Substitutions in a minibinder against a Prunus disease resistance protein

The target is a Prunus disease resistance protein of the CC-NBS-LRR class, possibly a single domain of it.

Target sequence: MALSHFQHLHKLCLKGKIEKLPHVREFPPNLVKLSLIGSELQKDSIVQLERLPYLKMLVLGNQSYKWRELVSFSEGFPQLQVLHLVSLMELEEWTVEENAMMNLKHLKIEDCPRLKIPERLKLSNTVKILEVKYNPFKRWRSPEWTKASKTD

Starting binder sequence: MSTTEIIRILLKLLRQSAKSAKELEELLEELAKKLPHVKVERTDNSITIFLIGNNNPVIIKIDDDDD

Predicted complex (target, then binder):
């Protein structure tokens, strides 16, 4: 039995611009957490990543997704429980298909100024949505986070 | 060598090699000796690979953490 190598393959963080993300088949099959920071993904890269079978947490940050539109497809991210969107300045229209992200529990949105939260997620009884907004002119605002899902 | 090609090689090592943390670190250090823009650092719970190119540094972090 390989002693600890599964534990080393659980979490992967890629920071920096990547001209083309490798195909999902090239990723470790037991990956549980993936963070893409500043990666500037091609539009279809998320669709390929949706097939990661055991991924429980995904972070997309610092302009890793620079497109205005995103579609989360049925049966995508089958085990995903936590989705964290950080500083995606261009993302505006997010469409979530009926059976997409069936196990999602926590959606955290931090500094995504154009993003409209999809109705399917806002109406969900199982997804907890936390939105944190940063305004450089108002950095002295309350330290408590602004919840968006019930006040949108 | 492009950043994507280096990442593909690293993913292949992660996917196919028998992987104690020590064995993976040794394979990555040998890769770094052959590629002067690749640097590998280890902490107690992670291995960090720096791709130090001209204008687009890339950091790859592999955690052996249970959180």
């Amino acid at each position: 039995m390989a002693l600890s190598h599964f534990q080393h393959l659980h979490k992967l963080c890629l920071k920096g611009k990547i001209e083309k993300l490798p195909h999902v088949r090239e990723f470790p099959p037991n990956l549980v957490k993936l963070s893409l920071i500043g990666s500037e993904l091609q539009k279809d890269s998320i669709v390929q990543l949706e097939r990661l079978p055991y991924l429980k947490m995904l972070v997309l940050g610092n302009q890793s997704y620079k497109w205005r539109e995103l579609v989360s497809f049925s049966e995508g991210f089958p085990q995903l429980q936590v989705l964290h969107l950080v500083s995606l300045m261009e993302l505006e229209e997010w469409t979530v298909e009926e059976n997409a992200m069936m196990n999602l529990k926590h959606l955290k949105i931090e500094d995504c100024p154009r993003l409209k939260i999809p109705e399917r997620l806002k109406l969900s009884n199982t997804v907890k949505i936390l939105e944190v907004k940063y305004n450089p002119f108002k950095r002295w605002r309350s330290p408590e986070w602004t919840k968006a899902s019930k006040t949108d | 060598m492009s950043t994507t090609e280096i990442i593909r090689i690293l993913l292949k090592l992660l996917r196919q090699s028998a992987k104690s943390a020590k064995e993976l670190e040794e394979l990555l250090e040998e890769l770094a000796k052959k590629l002067p823009h690749v640097k590998v650092e280890r902490t107690d719970n992670s291995i960090t690979i720096f791709l130090i190119g001209n204008n687009n540094p890339v950091i790859i972090k592999i955690d052996d953490d249970d959180d």

All structures and binding effects here are computed rather than measured, and they may be mistaken.

The first design makes L11K+D63E in the starting binder, our initial reference, and we would expect far weaker binding. Binder L11, in the first helix, rests against target P22, E26 and F27, while binder D63 shares a backbone hydrogen bond with target K11. The variant cannot be placed reliably. Burying a lysine's charge is a plausible cause, although D63E may contribute.

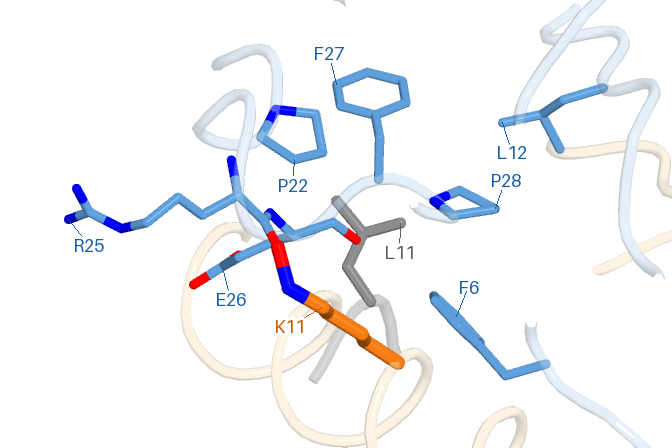
L11K near target P22, E26 and F27, with the old side chain gray, the new one orange and target residues blue. Here and below, any dashes link polar atoms that lie close in one sampled model; the description keeps to bonds found in a majority of the models.

With L11F, predicted binding is stronger than the reference's. The phenylalanine keeps the leucine's contacts and also reaches target L12 and P28, suggesting that the larger ring fills this mostly nonpolar patch more completely. This design becomes the reference.

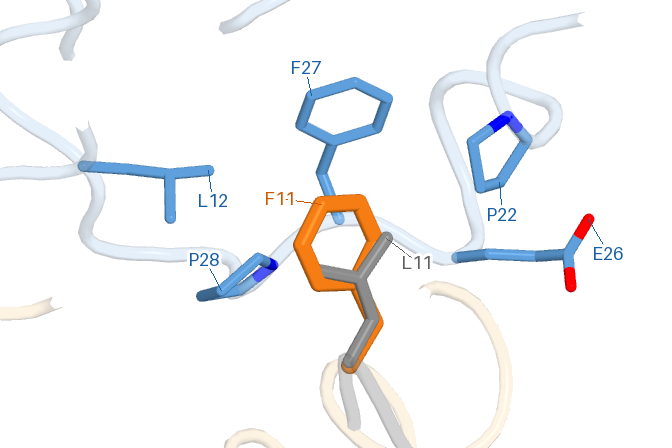
L11F among target L12, P22, E26, F27 and P28.

With S17F+N56W, modelled binding comes out far weaker. Binder position 17 has no lasting target contact in either form. Binder N56 hydrogen-bonds to the backbone of target K17, whereas tryptophan finds no stable partner, and the backbone bond from binder D63 to target K11 also disappears. The bulky ring may fit poorly, but its effect cannot be separated from that of S17F.

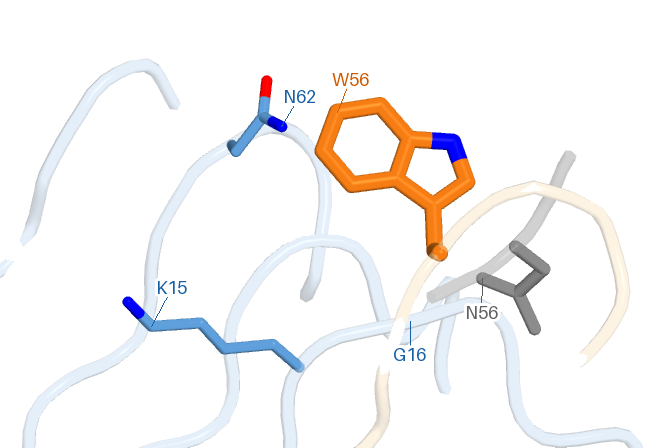
N56W near target K15, G16 and N62, with the old binder overlaid on the new pose.

Following I7W+R15D, the complex is predicted to bind far less well. Binder I7 lies against target I18 and P22, and binder R15 hydrogen-bonds to the backbone of target E26. No dependable pose emerges for the variant. Tryptophan may crowd its site, aspartate may be repelled by target E26, or both.

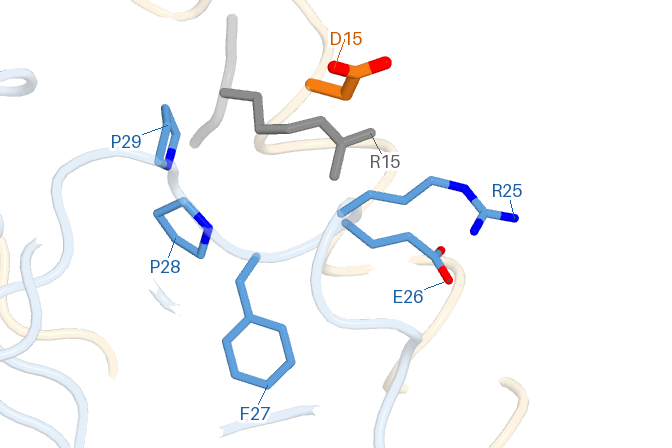
R15D near target R25 through P29, with the variant overlaid on the earlier pose.

For A18L+I59V, we would expect binding on par with the reference, which is retained. Binder L18 gains a backbone hydrogen bond to target H5 and contact with target F6, but binder A21 loses its own contact with F6, so the changes may offset each other. Binder position 59 keeps its backbone bond to target K15, which either residue can supply.

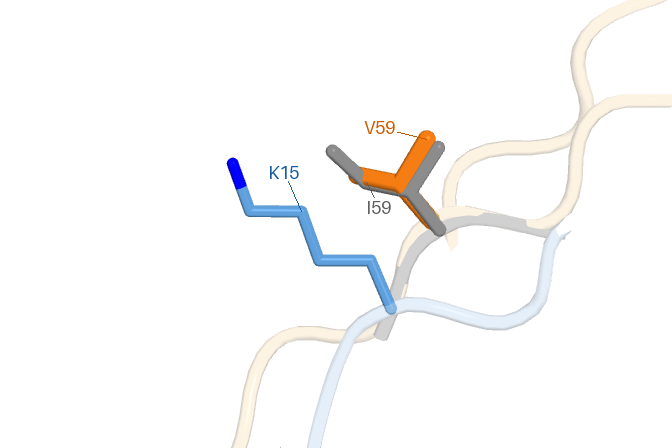
I59V beside target K15.

N45Q has little predicted effect on target engagement, and the reference stands. This binder loop residue grazes target H5 as asparagine and target L9 as glutamine. A salt bridge appears between binder D63 and target K11 without evident benefit.

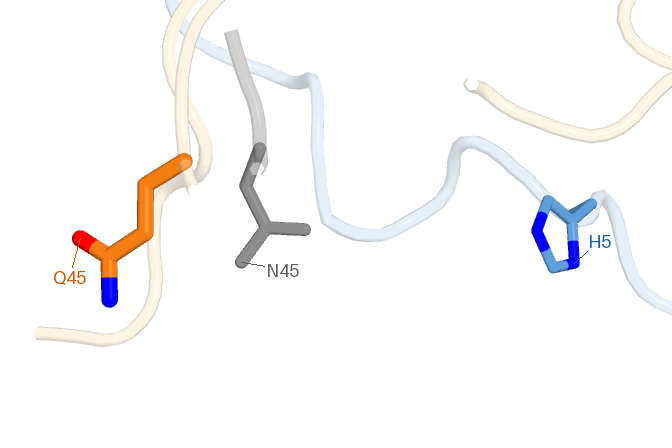
N45Q beside target H5.

With N45D, computed binding comes out about equal to the reference's, so it too is set aside. Aspartate only brushes target L9. Since neither extra length nor negative charge matters much, binder position 45 appears peripheral.

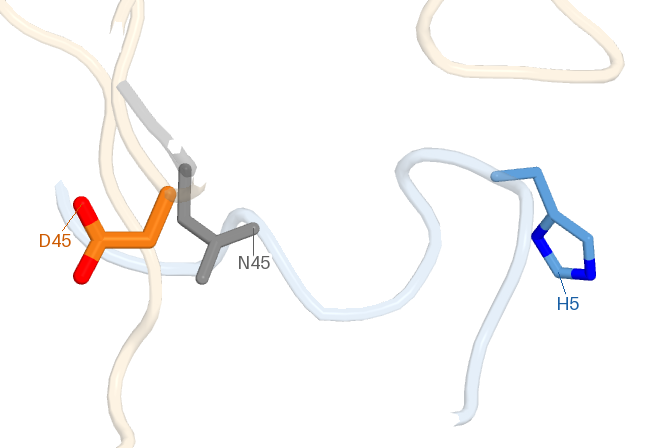
N45D beside target H5.

Following R8K+F11Y, predicted binding is severely impaired. In the reference, binder R8 forms a salt bridge with target E26 and leans on target P22, next to the patch occupied by binder F11. The variant has no trustworthy pose, and this pair alone cannot show which substitution is responsible.

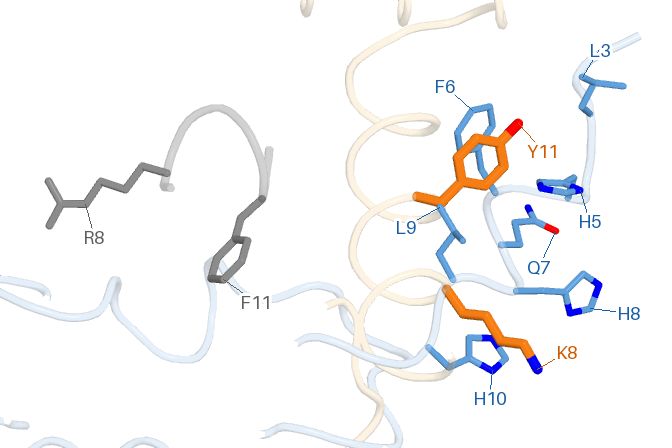
R8K+F11Y overlaid on the earlier pose, with target L3 and H5 through H10 drawn.

For F11Y alone, we would expect far weaker binding than the reference's. The binder again lacks a reliable placement, so the added hydroxyl is enough to do the damage. A likely reason is that the patch around target L12, P22 and F27 offers a buried polar group no partner. That fits leucine and phenylalanine being accepted here, and the poor showing of the lysine design.

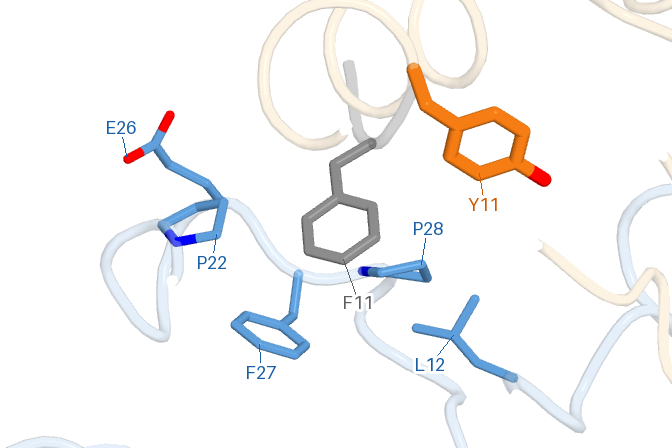
F11Y overlaid on the earlier pose among target L12, P22, E26, F27 and P28.

The computed effect of R8Q+F11Y is a large reduction in engagement, with no convincing pose. Glutamine cannot form the arginine's salt bridge to target E26, but because tyrosine is so damaging by itself, little can be learned about binder position 8.

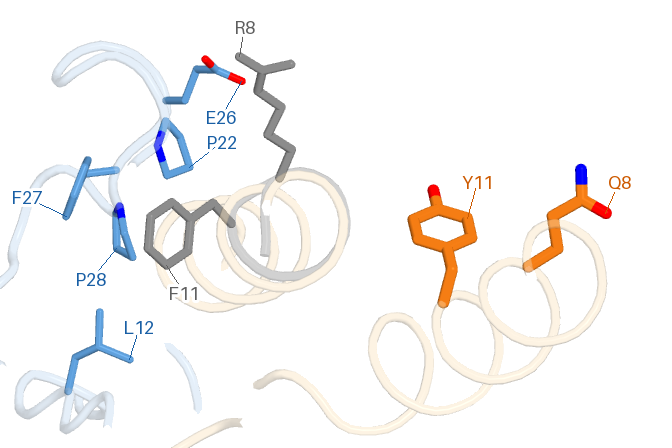
R8Q+F11Y overlaid on the earlier pose near target P22, E26 and F27.

With F11Y+D44A, predicted binding comes out far weaker. Binder D44 makes only glancing contact with target H5 in the reference, and replacing it does not restore a reliable pose to the tyrosine variant. The reference still carries only L11F.

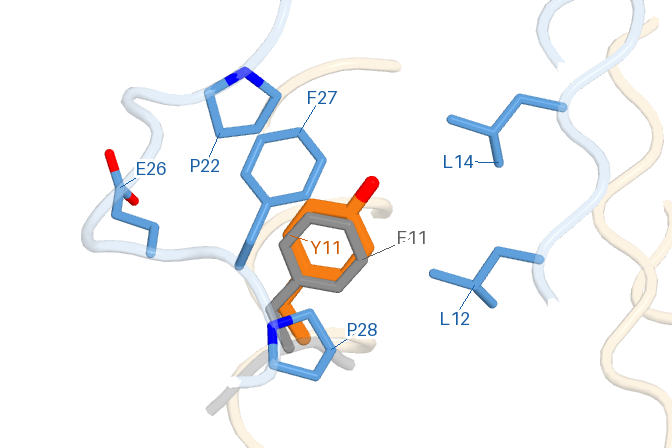
F11Y among target L12, L14, P22, E26, F27 and P28.

Following P57E+K61E, the modelled complex shows improved binding. The pose shifts, and the binder's third strand pairs with the target's strand in a new register. Binder E57 has the backbone NH that proline lacks, and it forms both a backbone hydrogen bond and a salt bridge with target K15. Binder position 61 moves its backbone pairing from target C13 to H10 and K11, and binder I59 moves from target K15 to C13. Acidic residues plausibly suit this lysine-rich edge, though neither substitution can be credited alone. Both enter the reference.

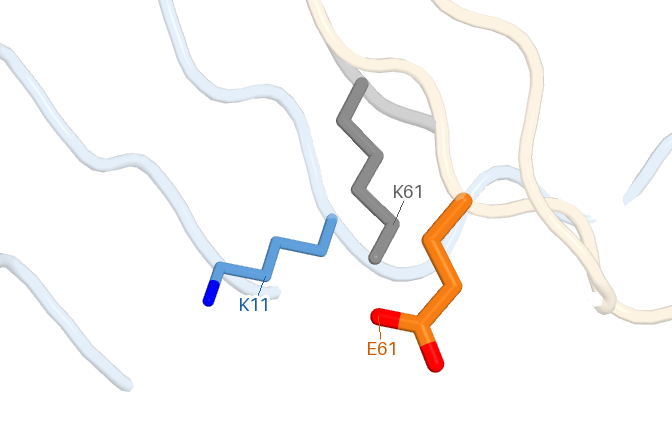
K61E beside target K11, with the old binder overlaid on the new pose.

For T4E+I59F, we would expect weaker binding than the new reference's. Binder T4 hydrogen-bonds to target E19 and the backbone of target K20, while glutamate merely rests against K20. Binder position 59 keeps its backbone bond and packing with target C13. The lost threonine bonds therefore look the likelier cause, although the pair does not prove it.

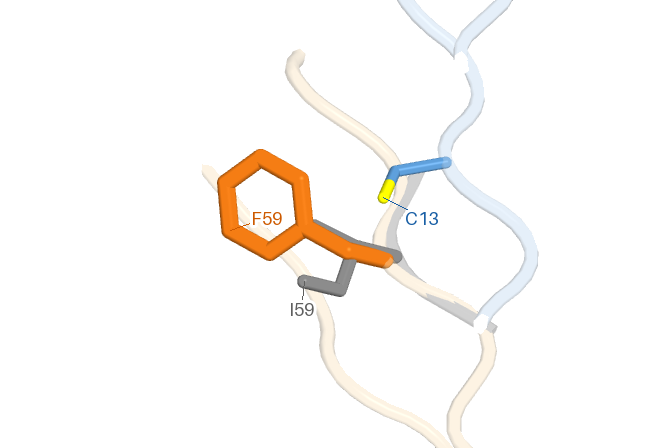
I59F beside target C13.

S2F+E61Q is predicted to reduce engagement. Binder S2 hydrogen-bonds to target E19; phenylalanine instead spreads over target L14, K15, G16 and I18 and makes backbone bonds to target K17 and E19. Meanwhile binder I7 loses target I18, and binder N56 loses its bonds to the backbone of target K15 and G16. Binder Q61 keeps the strand pairing but lacks the charge. The new contacts may be displacing more useful ones.

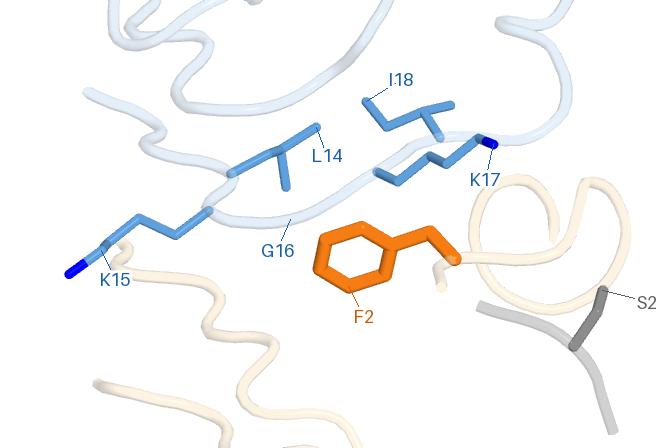
S2F near target L14 through I18, with the old binder overlaid on the new pose.

With S2T+K22D, computed binding comes out stronger, and both substitutions join the reference. Their own contacts do not explain the gain: binder T2 only skims target E19, and binder position 22 has no persistent contact before or after. The benefit may be indirect, since salt bridges appear from binder E61 to target K33 and from binder D66 to target K11.

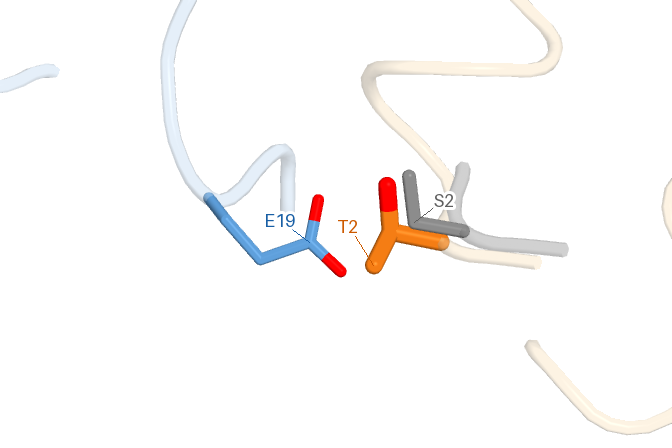
S2T beside target E19.

Following A18R+E57D, modelled binding is greatly impaired. Binder A18 makes a backbone hydrogen bond to target H8, whereas arginine holds no steady contact. Binder D57 keeps the backbone bond to target K15 but loses the longer glutamate's packing against it. The salt bridges to target K33 and K11 also vanish. Either substitution could be responsible.

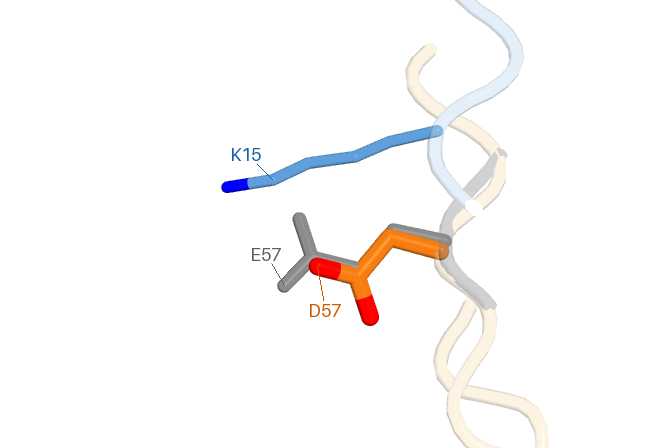
E57D beside target K15.

For A18G+E57K, we would expect weaker binding than the reference's. Glycine loses the bond to target H8, binder K57 puts a positive charge close to target K15, and the same salt bridges disappear. Repulsion may contribute, but charge at position 57 cannot be the whole story, because the preceding design keeps a negative charge and fares worse. Both also alter binder A18.

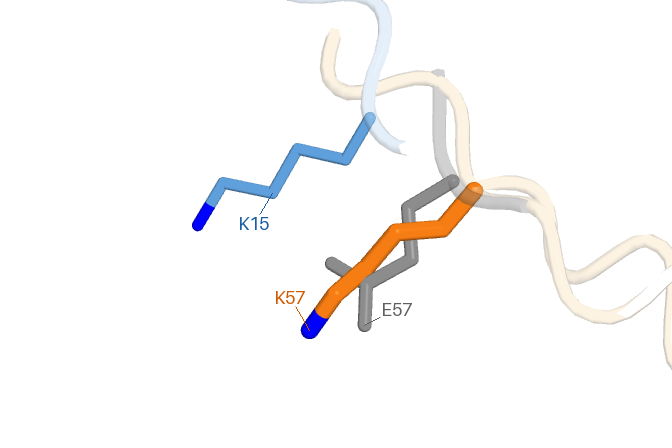
E57K beside target K15.

The predicted effect of T3D+S20T is reduced engagement. Binder position 3 loses its backbone hydrogen bond to target E19, and neighboring T4 loses its bonds to that residue too, while binder T20 scarcely reaches target F6. An aspartate near the target's glutamate may push the start of the helix away, though S20T is not ruled out.

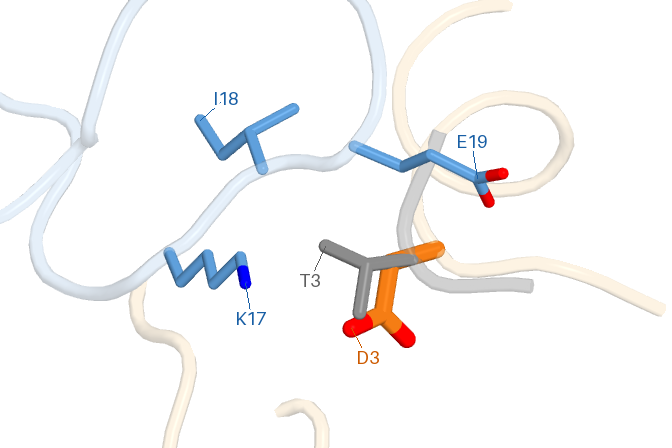
T3D near target K17, I18 and E19.

With V58I+D63P, modelled binding comes out stronger, and both substitutions are kept. Binder I58 sits against target L14 as valine does. Where binder D63 hardly meets target K11, proline settles against target F6 in a shifted pose. Binder L14 gains contact with target H10, while binder I60 loses target L9 and binder D66 loses its salt bridge. Better nonpolar packing may outweigh these losses, but the credit belongs to the pair.

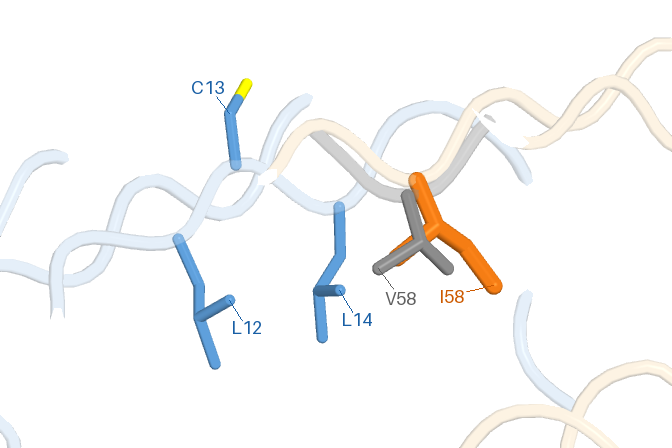
V58I near target L12, C13 and L14.

This last design is the best overall, carrying S2T+L11F+K22D+P57E+V58I+K61E+D63P. It is predicted to bind far better than the starting binder, and its interface is modelled with confidence.

Final binder sequence: MTTTEIIRILFKLLRQSAKSADELEELLEELAKKLPHVKVERTDNSITIFLIGNNNEIIIEIPDDDD

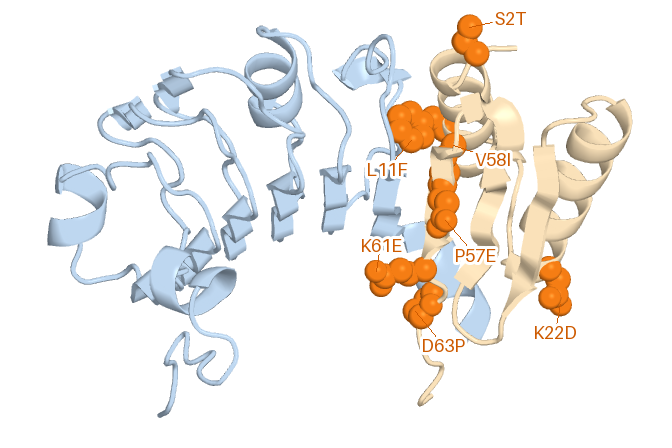
The final complex, with the target pale blue, the binder pale orange and side chains that differ from the start as orange spheres.

The predictions favor a binder that holds this target with a helix and a strand. On the helix, binder position 11 does best with a large nonpolar side chain, phenylalanine among those tried, against target L12, P22, F27 and P28, flanked by nonpolar binder I7 and L14. Binder R8 and R15 engage target E26, and the small, polar binder T4 hydrogen-bonds to target E19 and K20.

Along the strand, the predictions favor backbone pairing of binder positions 57, 59 and 61 with target K15, C13 and K11. The preferred side chains are asparagine at 56 for bonding to the target backbone, glutamates at 57 and 61 beside the target's lysines, and isoleucines in between. Binder A21, L24 and P63 add nonpolar contact around target F6.

The clearest thing to avoid is tyrosine at binder position 11. On the weaker evidence of paired substitutions, the predictions also disfavor lysine there, acidic residues at binder positions 3, 4 and 15, bulky aromatics at 2, 7 and 56, and shortening or reversing the charge of binder E57.